Q: The target is a Glyoxalase/Bleomycin resistance protein/Dioxygenase superfamily protein from Roseobacteraceae.

Target sequence: MSLSHLSLLAILVPDYDAGIAFFCDMLGFDLLENTDMGAGKRWVRVAPKGAQTEFLLARAVGDQAQAIGAQGGGRVWLFLRSDDFDADYTALKAKGVHFEESPRDEPYCKVVVFRDPFGNRWDLLGPAKL

Starting nanobody binder, numbered sequentially along the chain: AVQLQASGGGFVQPGGSLRLSCAASGFTVILFSMGWFRQAPGKEREFVSAINGLNDKTYYADSVKGRFTISRDNSKNTVYLQMNSLRAEDTATYYCARLKTTIGGNTLSESEYDVWGQGTQVTVSS

Predicted structure:
């Protein structure tokens, strides 16, 4: 097998610049590409520094608008690792990120569910405990 | 630092128009609901208008419906309040504010806003 890694996961956004504002300004991800492809379409890639897997921000058109925030079917489907959970939780809360609960200290790591502005549910995960 | 700078106030005759601006720094307005409030001398601060974050849904106090229009220019990170058909009772200091979080909250409730601009004075008199 020569499969190496997942390259991109597409996240539907209502607006490219709203997506960039959340991922880059709020989460601190790098803006890796923002290419005008014509006809209102852009190729927008964002990722944490050093990540192999990136997000493609995809502007929802037509019926896709109904899927914004719903790609996980109401479940947490995005999982974001933090090297310093308490500091990152505090910073994100101060920036206005909506947390659905108080942090939980689970056997495997600290965890807390948050919602991005588009409605997706995320786990913020602290360092693994094992 | 997170800041809001309100401007565009002034002296205007009844029936006139003004456009207020609220320039944001330290955060991106496209992600937040933003509101305008006003306070006349000797009165409590009251809700005027709000624009919801990503969906751009707008809200107006009954006293200003049909006369005021809230809008947003994301490229300038600025919210506007276009005030038409101004009346003497519109005389107040106008404040812009940012809702606490990117999702949820009652946009009509003053207590749900956590960042406040300095006011800009609007005076409507003949």
């Amino acid at each position: 097998m020569s499969l190496s890694h997942l390259s991109l996961l597409a996240i539907l956004v209502p607006d490219y610049d709203a997506g960039i504002a959340f991922f880059c300004d709020m989460l601190g991800f790098d803006l890796l590409e923002n290419t005008d492809m014509g006809a209102g379409k852009r190729w927008v890639r964002v990722a944490p520094k050093g990540a192999q897997t990136e997000f493609l921000l995809a502007r929802a058109v037509g019926d896709q608008a109904q899927a914004i925030g719903a790609q996980g079917g109401g479940r947490v489907w995005l999982f974001l690792r933090s090297d310093d959970f308490d500091a990152d939780y505090t910073a994100l809360k101060a920036k206005g990120v909506h947390f659905e609960e108080s942090p939980r200290d689970e056997p495997y790591c600290k965890v807390v569910v948050f919602r991005d502005p588009f409605g997706n549910r995320w786990d913020l995960l602290g360092p693994a405990k094992l | 630092a997170v800041q809001l700078q309100a401007s565009g106030g002034g002296f205007v005759q009844p029936g006139g128009s003004l456009r207020l601006s609220c320039a944001a720094s330290g955060f991106t307005v496209i992600l937040f609901s933003m509101g305008w409030f006003r306070q006349a001398p000797g009165k409590e601060r009251e809700f005027v208008s709000a624009i919801n974050g990503l969906n751009d849904k707008t809200y107006y106090a009954d006293s200003v419906k049909g006369r005021f229009t809230i809008s947003r220019d994301n490229s300038k990170n600025t919210v506007y309040l276009q005030m038409n058909s101004l009346r003497a009772e519109d005389t107040a200091t106008y404040y812009c504010a940012r809702l606490k979080t990117t999702i949820g909250g009652n946009t009509l409730s003053e207590s749900e806003y956590d960042v406040w601009g300095q006011g800009t004075q609007v005076t409507v008199s003949s």

A: All structures and binding outcomes discussed here are computed rather than measured.

Q: Could L54->I together with T102->M boost the binder's predicted affinity for the target?

A: No, the pair is predicted to reduce binding. In the starting design, binder L54 rests against target P117 and F118, while binder T102 touches target M26 and P117 and shares a backbone hydrogen bond with G96. The variant cannot be placed reliably on the target, so its contacts offer no explanation, and neither change can be blamed alone. The starting design remains the current lead.

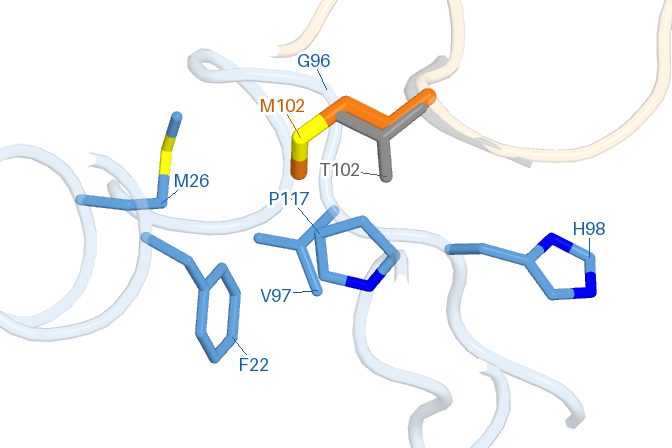
Binder T102->M, with the old side chain gray, the new one orange, and target residues including M26, G96 and P117 blue. Throughout, dashed lines are the polar contacts of just the one model drawn; the description keeps to bonds found in a majority of the models.

Q: Is predicted binding worse or better with T28->P?

A: Better, and this variant becomes the current lead. The threonine, in the binder's CDR1 loop, touches target A21 and hydrogen-bonds to D25. Proline gives up that bond but lies against A21, D25 and M26, all helical target residues. Elsewhere, binder I30 reaches target D17, binder T101 meets target H98, and binder R98 hydrogen-bonds to the target's K95 backbone. The rigid, nonpolar ring may fit the helix surface while steadying the loop.

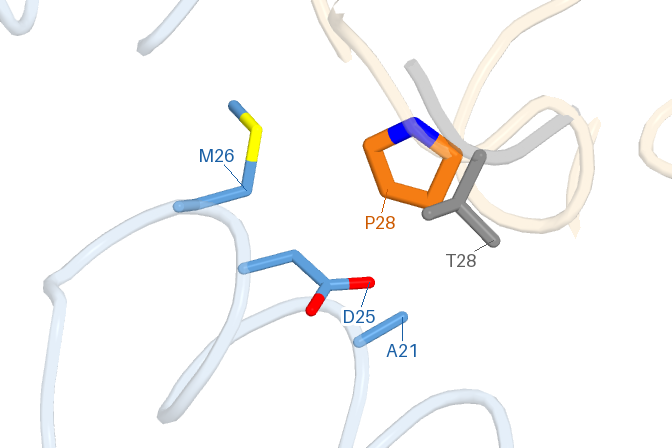
Binder T28->P beside target A21, D25 and M26.

Q: How would you classify the predicted effect of G53->R on affinity: enhancing, neutral or detrimental?

A: Enhancing, so it is carried forward. The glycine in CDR2 has no lasting contact with the target, whereas arginine hydrogen-bonds to the backbone of target P117. Binder L54 loses its packing against that proline. The long side chain apparently gains more by reaching a backbone acceptor than its neighbour gives up.

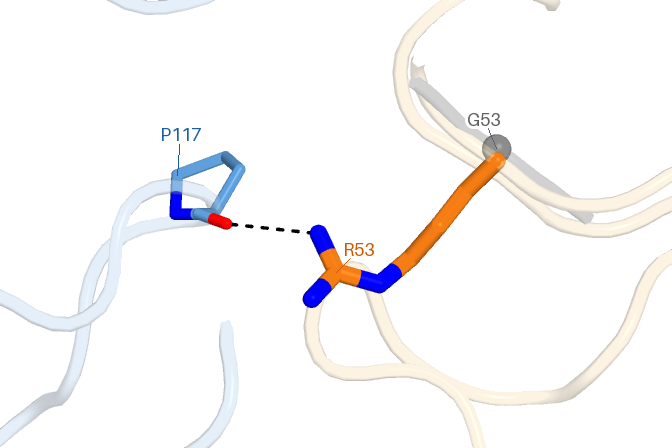
Binder G53->R with target P117.

Q: Could L31->W strengthen modelled binding?

A: No, it is expected to weaken binding sharply, and leucine stays. Binder L31, in CDR1, nestles among target A18, A21, F22, M26 and P117. With tryptophan, no dependable binding arrangement emerges. A reasonable inference is that this hydrophobic pocket has room for leucine but not for a large double ring.

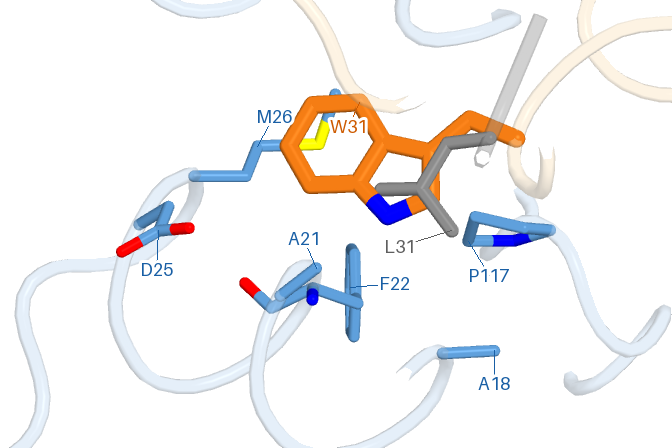
Binder L31->W among target A18, A21, F22, M26 and P117.

Q: Is binding expected to be worse or better with R98->L?

A: Far worse, so the current lead keeps arginine. Binder R98, in CDR3, donates a hydrogen bond to the backbone of target K95. A leucine side chain cannot do that, which may account for the drop, although the variant's position on the target is too uncertain to confirm it.

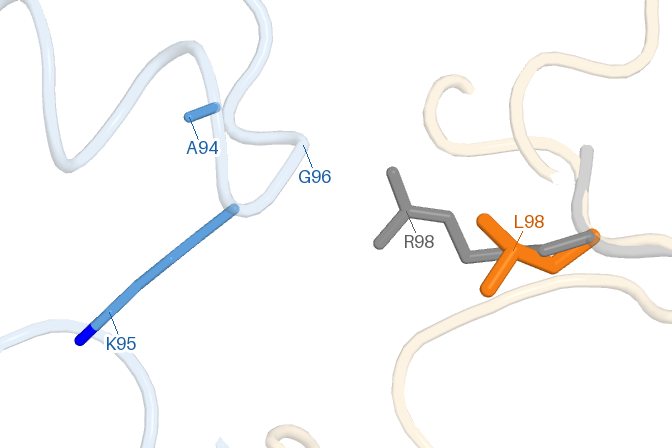
Binder R98->L, laid onto the earlier design's pose, near target A94, K95 and G96.

Q: Is L54->I combined with K100->A predicted to be enhancing, neutral or detrimental?

A: Enhancing, and both changes join the current lead. Binder L54 by now only grazes target A18, P117 and F118, while isoleucine settles against P14, A18 and F118. Binder position 100, in CDR3, just brushes target G96 as either lysine or alanine. Isoleucine branches closer to the backbone and may fit this nonpolar patch better, but removing the lysine could also matter, so the credit belongs to the pair.

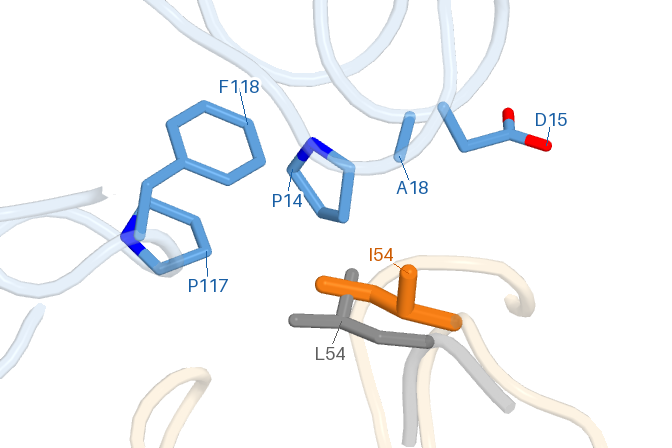
Binder L54->I with target P14, A18, P117 and F118.

Q: Could D114->A boost computed affinity for the target?

A: Yes, it is predicted to boost binding, and it is kept. Neither residue at this CDR3 position holds a steady contact with the target, though binder T101 gains one with target G96. Removing a negative charge might alter the loop's shape or electrostatics, but the contacts do not establish a cause.

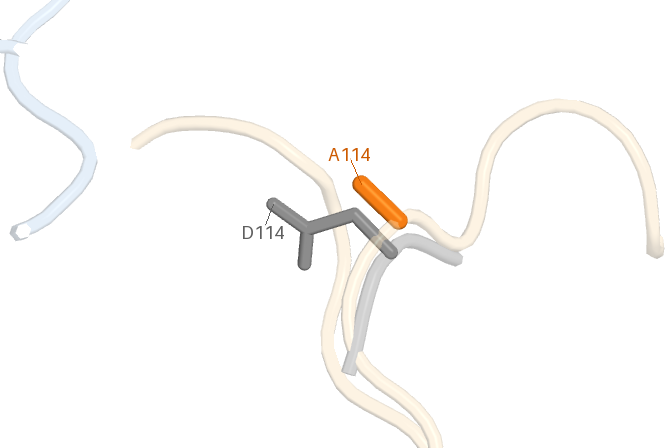
Binder D114->A, with no target residue close enough to be drawn.

Q: Does modelled binding get worse or better with F32->W?

A: Much worse, so phenylalanine stays. Binder F32, in CDR1, lies against target M26 and G96. Tryptophan keeps both and adds K95, but binder P28 loses target D25, and binder T101 loses target G96 and H98. The larger ring seems to gain its extra contact by unsettling both CDR1 and CDR3.

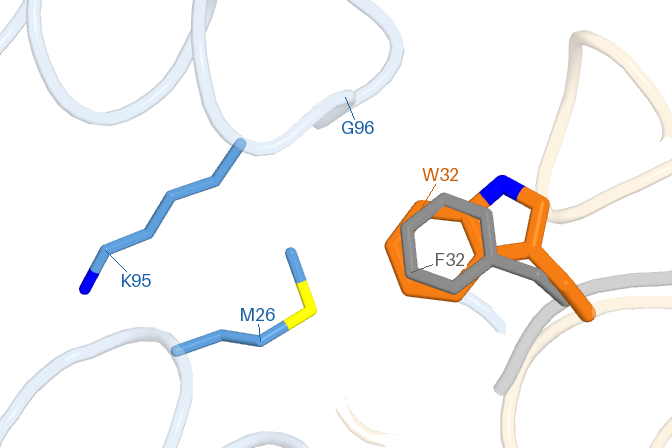
Binder F32->W beside target M26, K95 and G96.

Q: How do the predictions classify F27->I together with L31->W?

A: Strongly detrimental, and neither is kept. In the current lead's CDR1, F27 only skims target K95, while binder L31 fills the pocket around target F22 and M26. The variant yields no trustworthy model of the complex. L31->W alone has already given a similar result, so it could suffice here, leaving the effect of F27->I unknown.

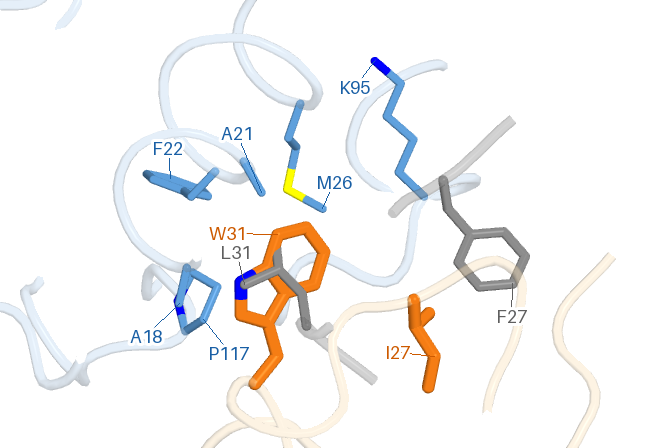
Binder L31->W and F27->I with target A18, A21, F22, M26, K95 and P117.

Q: Could T101->F tighten predicted binding?

A: No, binding is expected to stay level, and the current lead is unchanged. Binder T101, in CDR3, touches target G96 and H98. Phenylalanine keeps only H98, while binder I103 picks up target P117. This looks like an even trade at a site that accommodates a ring without rewarding it.

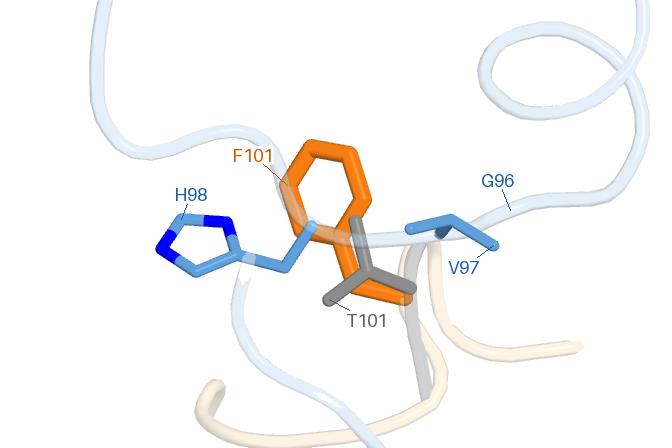
Binder T101->F alongside target G96, V97 and H98.

Q: Is predicted binding worse or better with T102->I plus T107->V?

A: Worse, so both CDR3 changes are dropped. Isoleucine retains the threonine's backbone hydrogen bond to target G96 and its contact with P117, and adds target F22, V97 and D116. However, binder I54 loses target P14. Binder position 107 has no persistent contact before or after. Added bulk at 102 might shift the binder, or the valine might disturb the loop; this variant cannot separate the two.

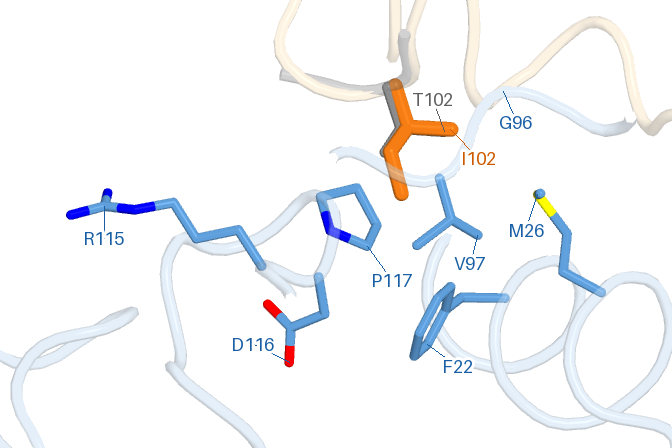
Binder T102->I among target F22, G96, V97, D116 and P117.

Q: Would you expect I54->E to be enhancing, neutral or detrimental?

A: Severely detrimental in the prediction, and it is not adopted. Binder I54 covers target P14, A18 and F118, whereas glutamate maintains no contact with the target. A carboxylate is costly to remove from water, and these nonpolar side chains presumably offer it nothing in return.

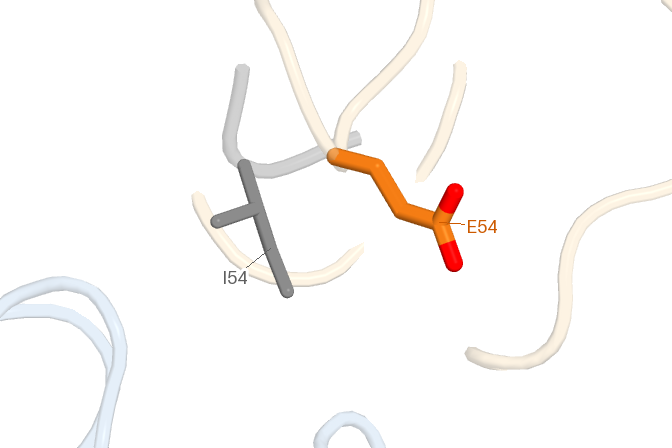
Binder I54->E, with the old binder laid onto the new pose and no target residue near enough to be drawn.

Q: Could F27->D improve the binder's modelled hold on the target?

A: No, it is predicted to weaken binding greatly, so F27 stays. Where phenylalanine hardly reaches target K95, aspartate sits against it and forms a salt bridge. Yet binder R98 loses its hydrogen bond to the K95 backbone, and binder F32 loses target M26. The new charge pair appears to be worth less than the interactions lost with it. The phenylalanine may also help support CDR1.

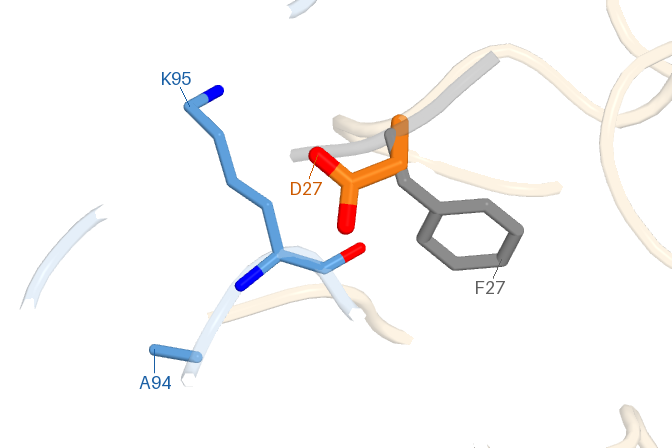
Binder F27->D near target A94 and K95.

Q: Is binding expected to be worse or better with I54->V?

A: Worse, and the current lead keeps isoleucine. Valine still touches target P14 and A18 but no longer reaches F118. It is similarly branched and nonpolar, only a carbon smaller, which suggests that this patch needs reach as well as hydrophobicity.

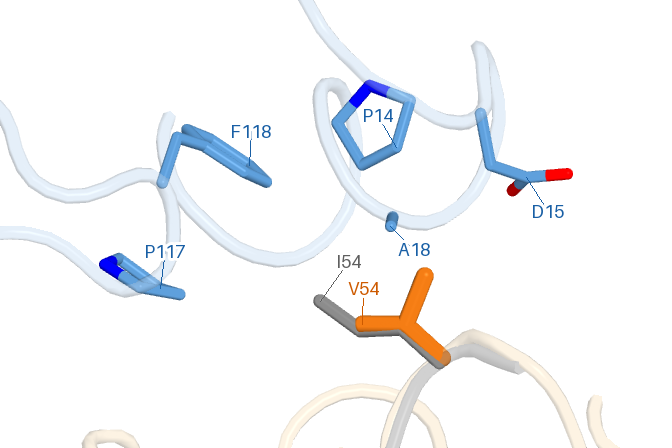
Binder I54->V with target P14, A18 and F118.

Q: Is the computed effect of T102->N enhancing, neutral or detrimental?

A: Neutral, so threonine stays. Asparagine preserves the backbone hydrogen bond with target G96 and the contact with P117, and adds a hydrogen bond to the target's H98 backbone. Meanwhile, binder T101 loses target G96, and binder I103 loses target R115. The gain and losses plausibly cancel.

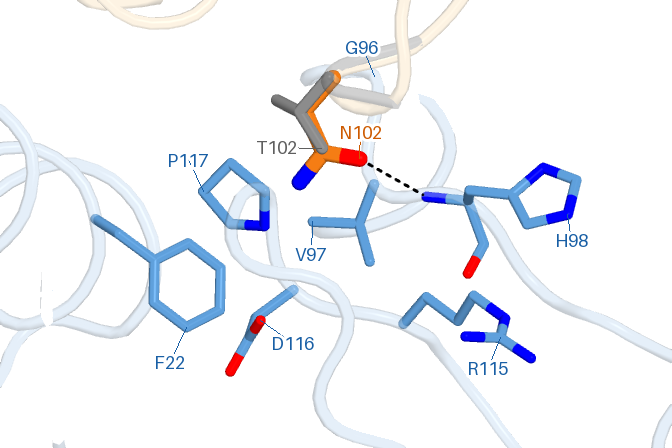
Binder T102->N beside target G96, H98, R115 and P117.

Q: Could I103->T raise predicted affinity?

A: No, modelled binding stays about the same, and the current lead stands. Both residues at this CDR3 position lie against target H98 and R115. Threonine adds a hydrogen bond to H98, while binder T101 loses target G96. Histidine and arginine offer both polar groups and surfaces to pack against, which may explain why either side chain serves.

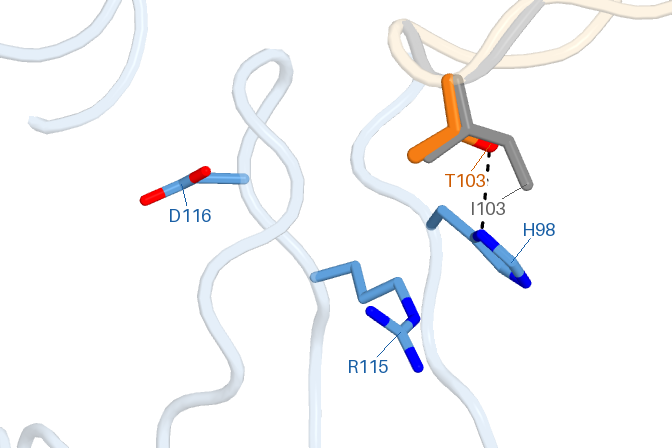
Binder I103->T with target H98, R115 and D116.

Q: Is predicted binding worse or better with T101->P?

A: Far worse, so it is set aside. Threonine touches target G96 and H98; proline keeps G96 and makes a backbone hydrogen bond to H98. Next door, however, binder T102 loses both its backbone bond with target G96 and its contact with P117. Since phenylalanine is tolerated at binder position 101, the probable cause is proline's restricted backbone pulling the loop out of alignment.

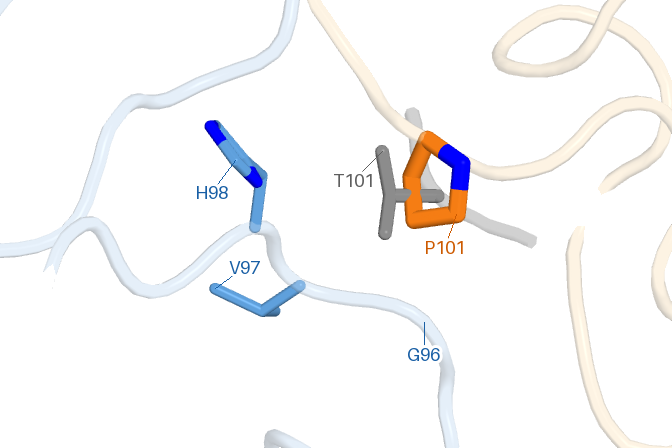
Binder T101->P alongside target G96, V97 and H98.

Q: Which design ranks best overall?

A: The one carrying T28->P, G53->R, L54->I, K100->A and D114->A. It is predicted to bind far better than the start, and its interface is modelled with confidence.

Its sequence: AVQLQASGGGFVQPGGSLRLSCAASGFPVILFSMGWFRQAPGKEREFVSAINRINDKTYYADSVKGRFTISRDNSKNTVYLQMNSLRAEDTATYYCARLATTIGGNTLSESEYAVWGQGTQVTVSS

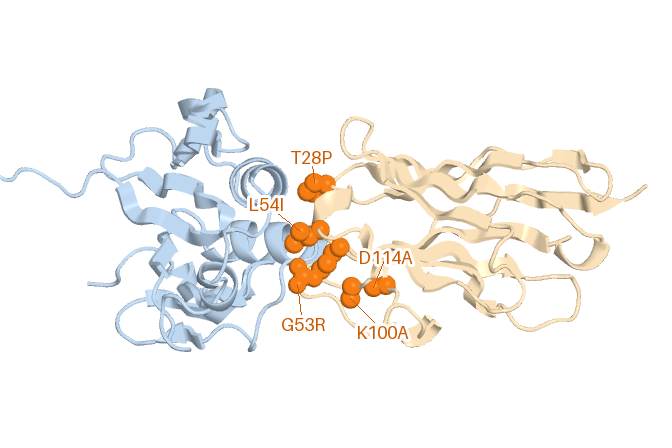
The whole final complex, with the target pale blue, the binder pale orange and side chains that differ from the start as orange spheres.

Q: What does this target want from a binder?

A: The predictions favor closely fitted nonpolar side chains combined with hydrogen bonds to the target's backbone. In the binder's CDR1, that means proline at 28, leucine at 31 and phenylalanine at 32, which together with I30 cover the target's helical surface around A18, A21, F22 and M26. In CDR2, they favor isoleucine at 54, long enough to span target P14, A18 and F118.

The backbone bonds run from binder R53 to target P117, from binder R98 to target K95, and from the main chain of binder T102 to target G96. Small polar residues, threonine or asparagine, suit binder position 102, while 101 accepts threonine or phenylalanine and 103 accepts isoleucine or threonine. Alanine is favored at binder 114 without direct contact, and at 100 it is supported only as part of a pair.

On the binder, the predictions argue against tryptophan at 31 or 32, aspartate at 27, glutamate or the shorter valine at 54, leucine at 98 and proline at 101. Methionine and isoleucine at 102 are suspect, though each appears only alongside another change. A new contact, even a salt bridge, is best judged by what happens to the rest of the modelled interface.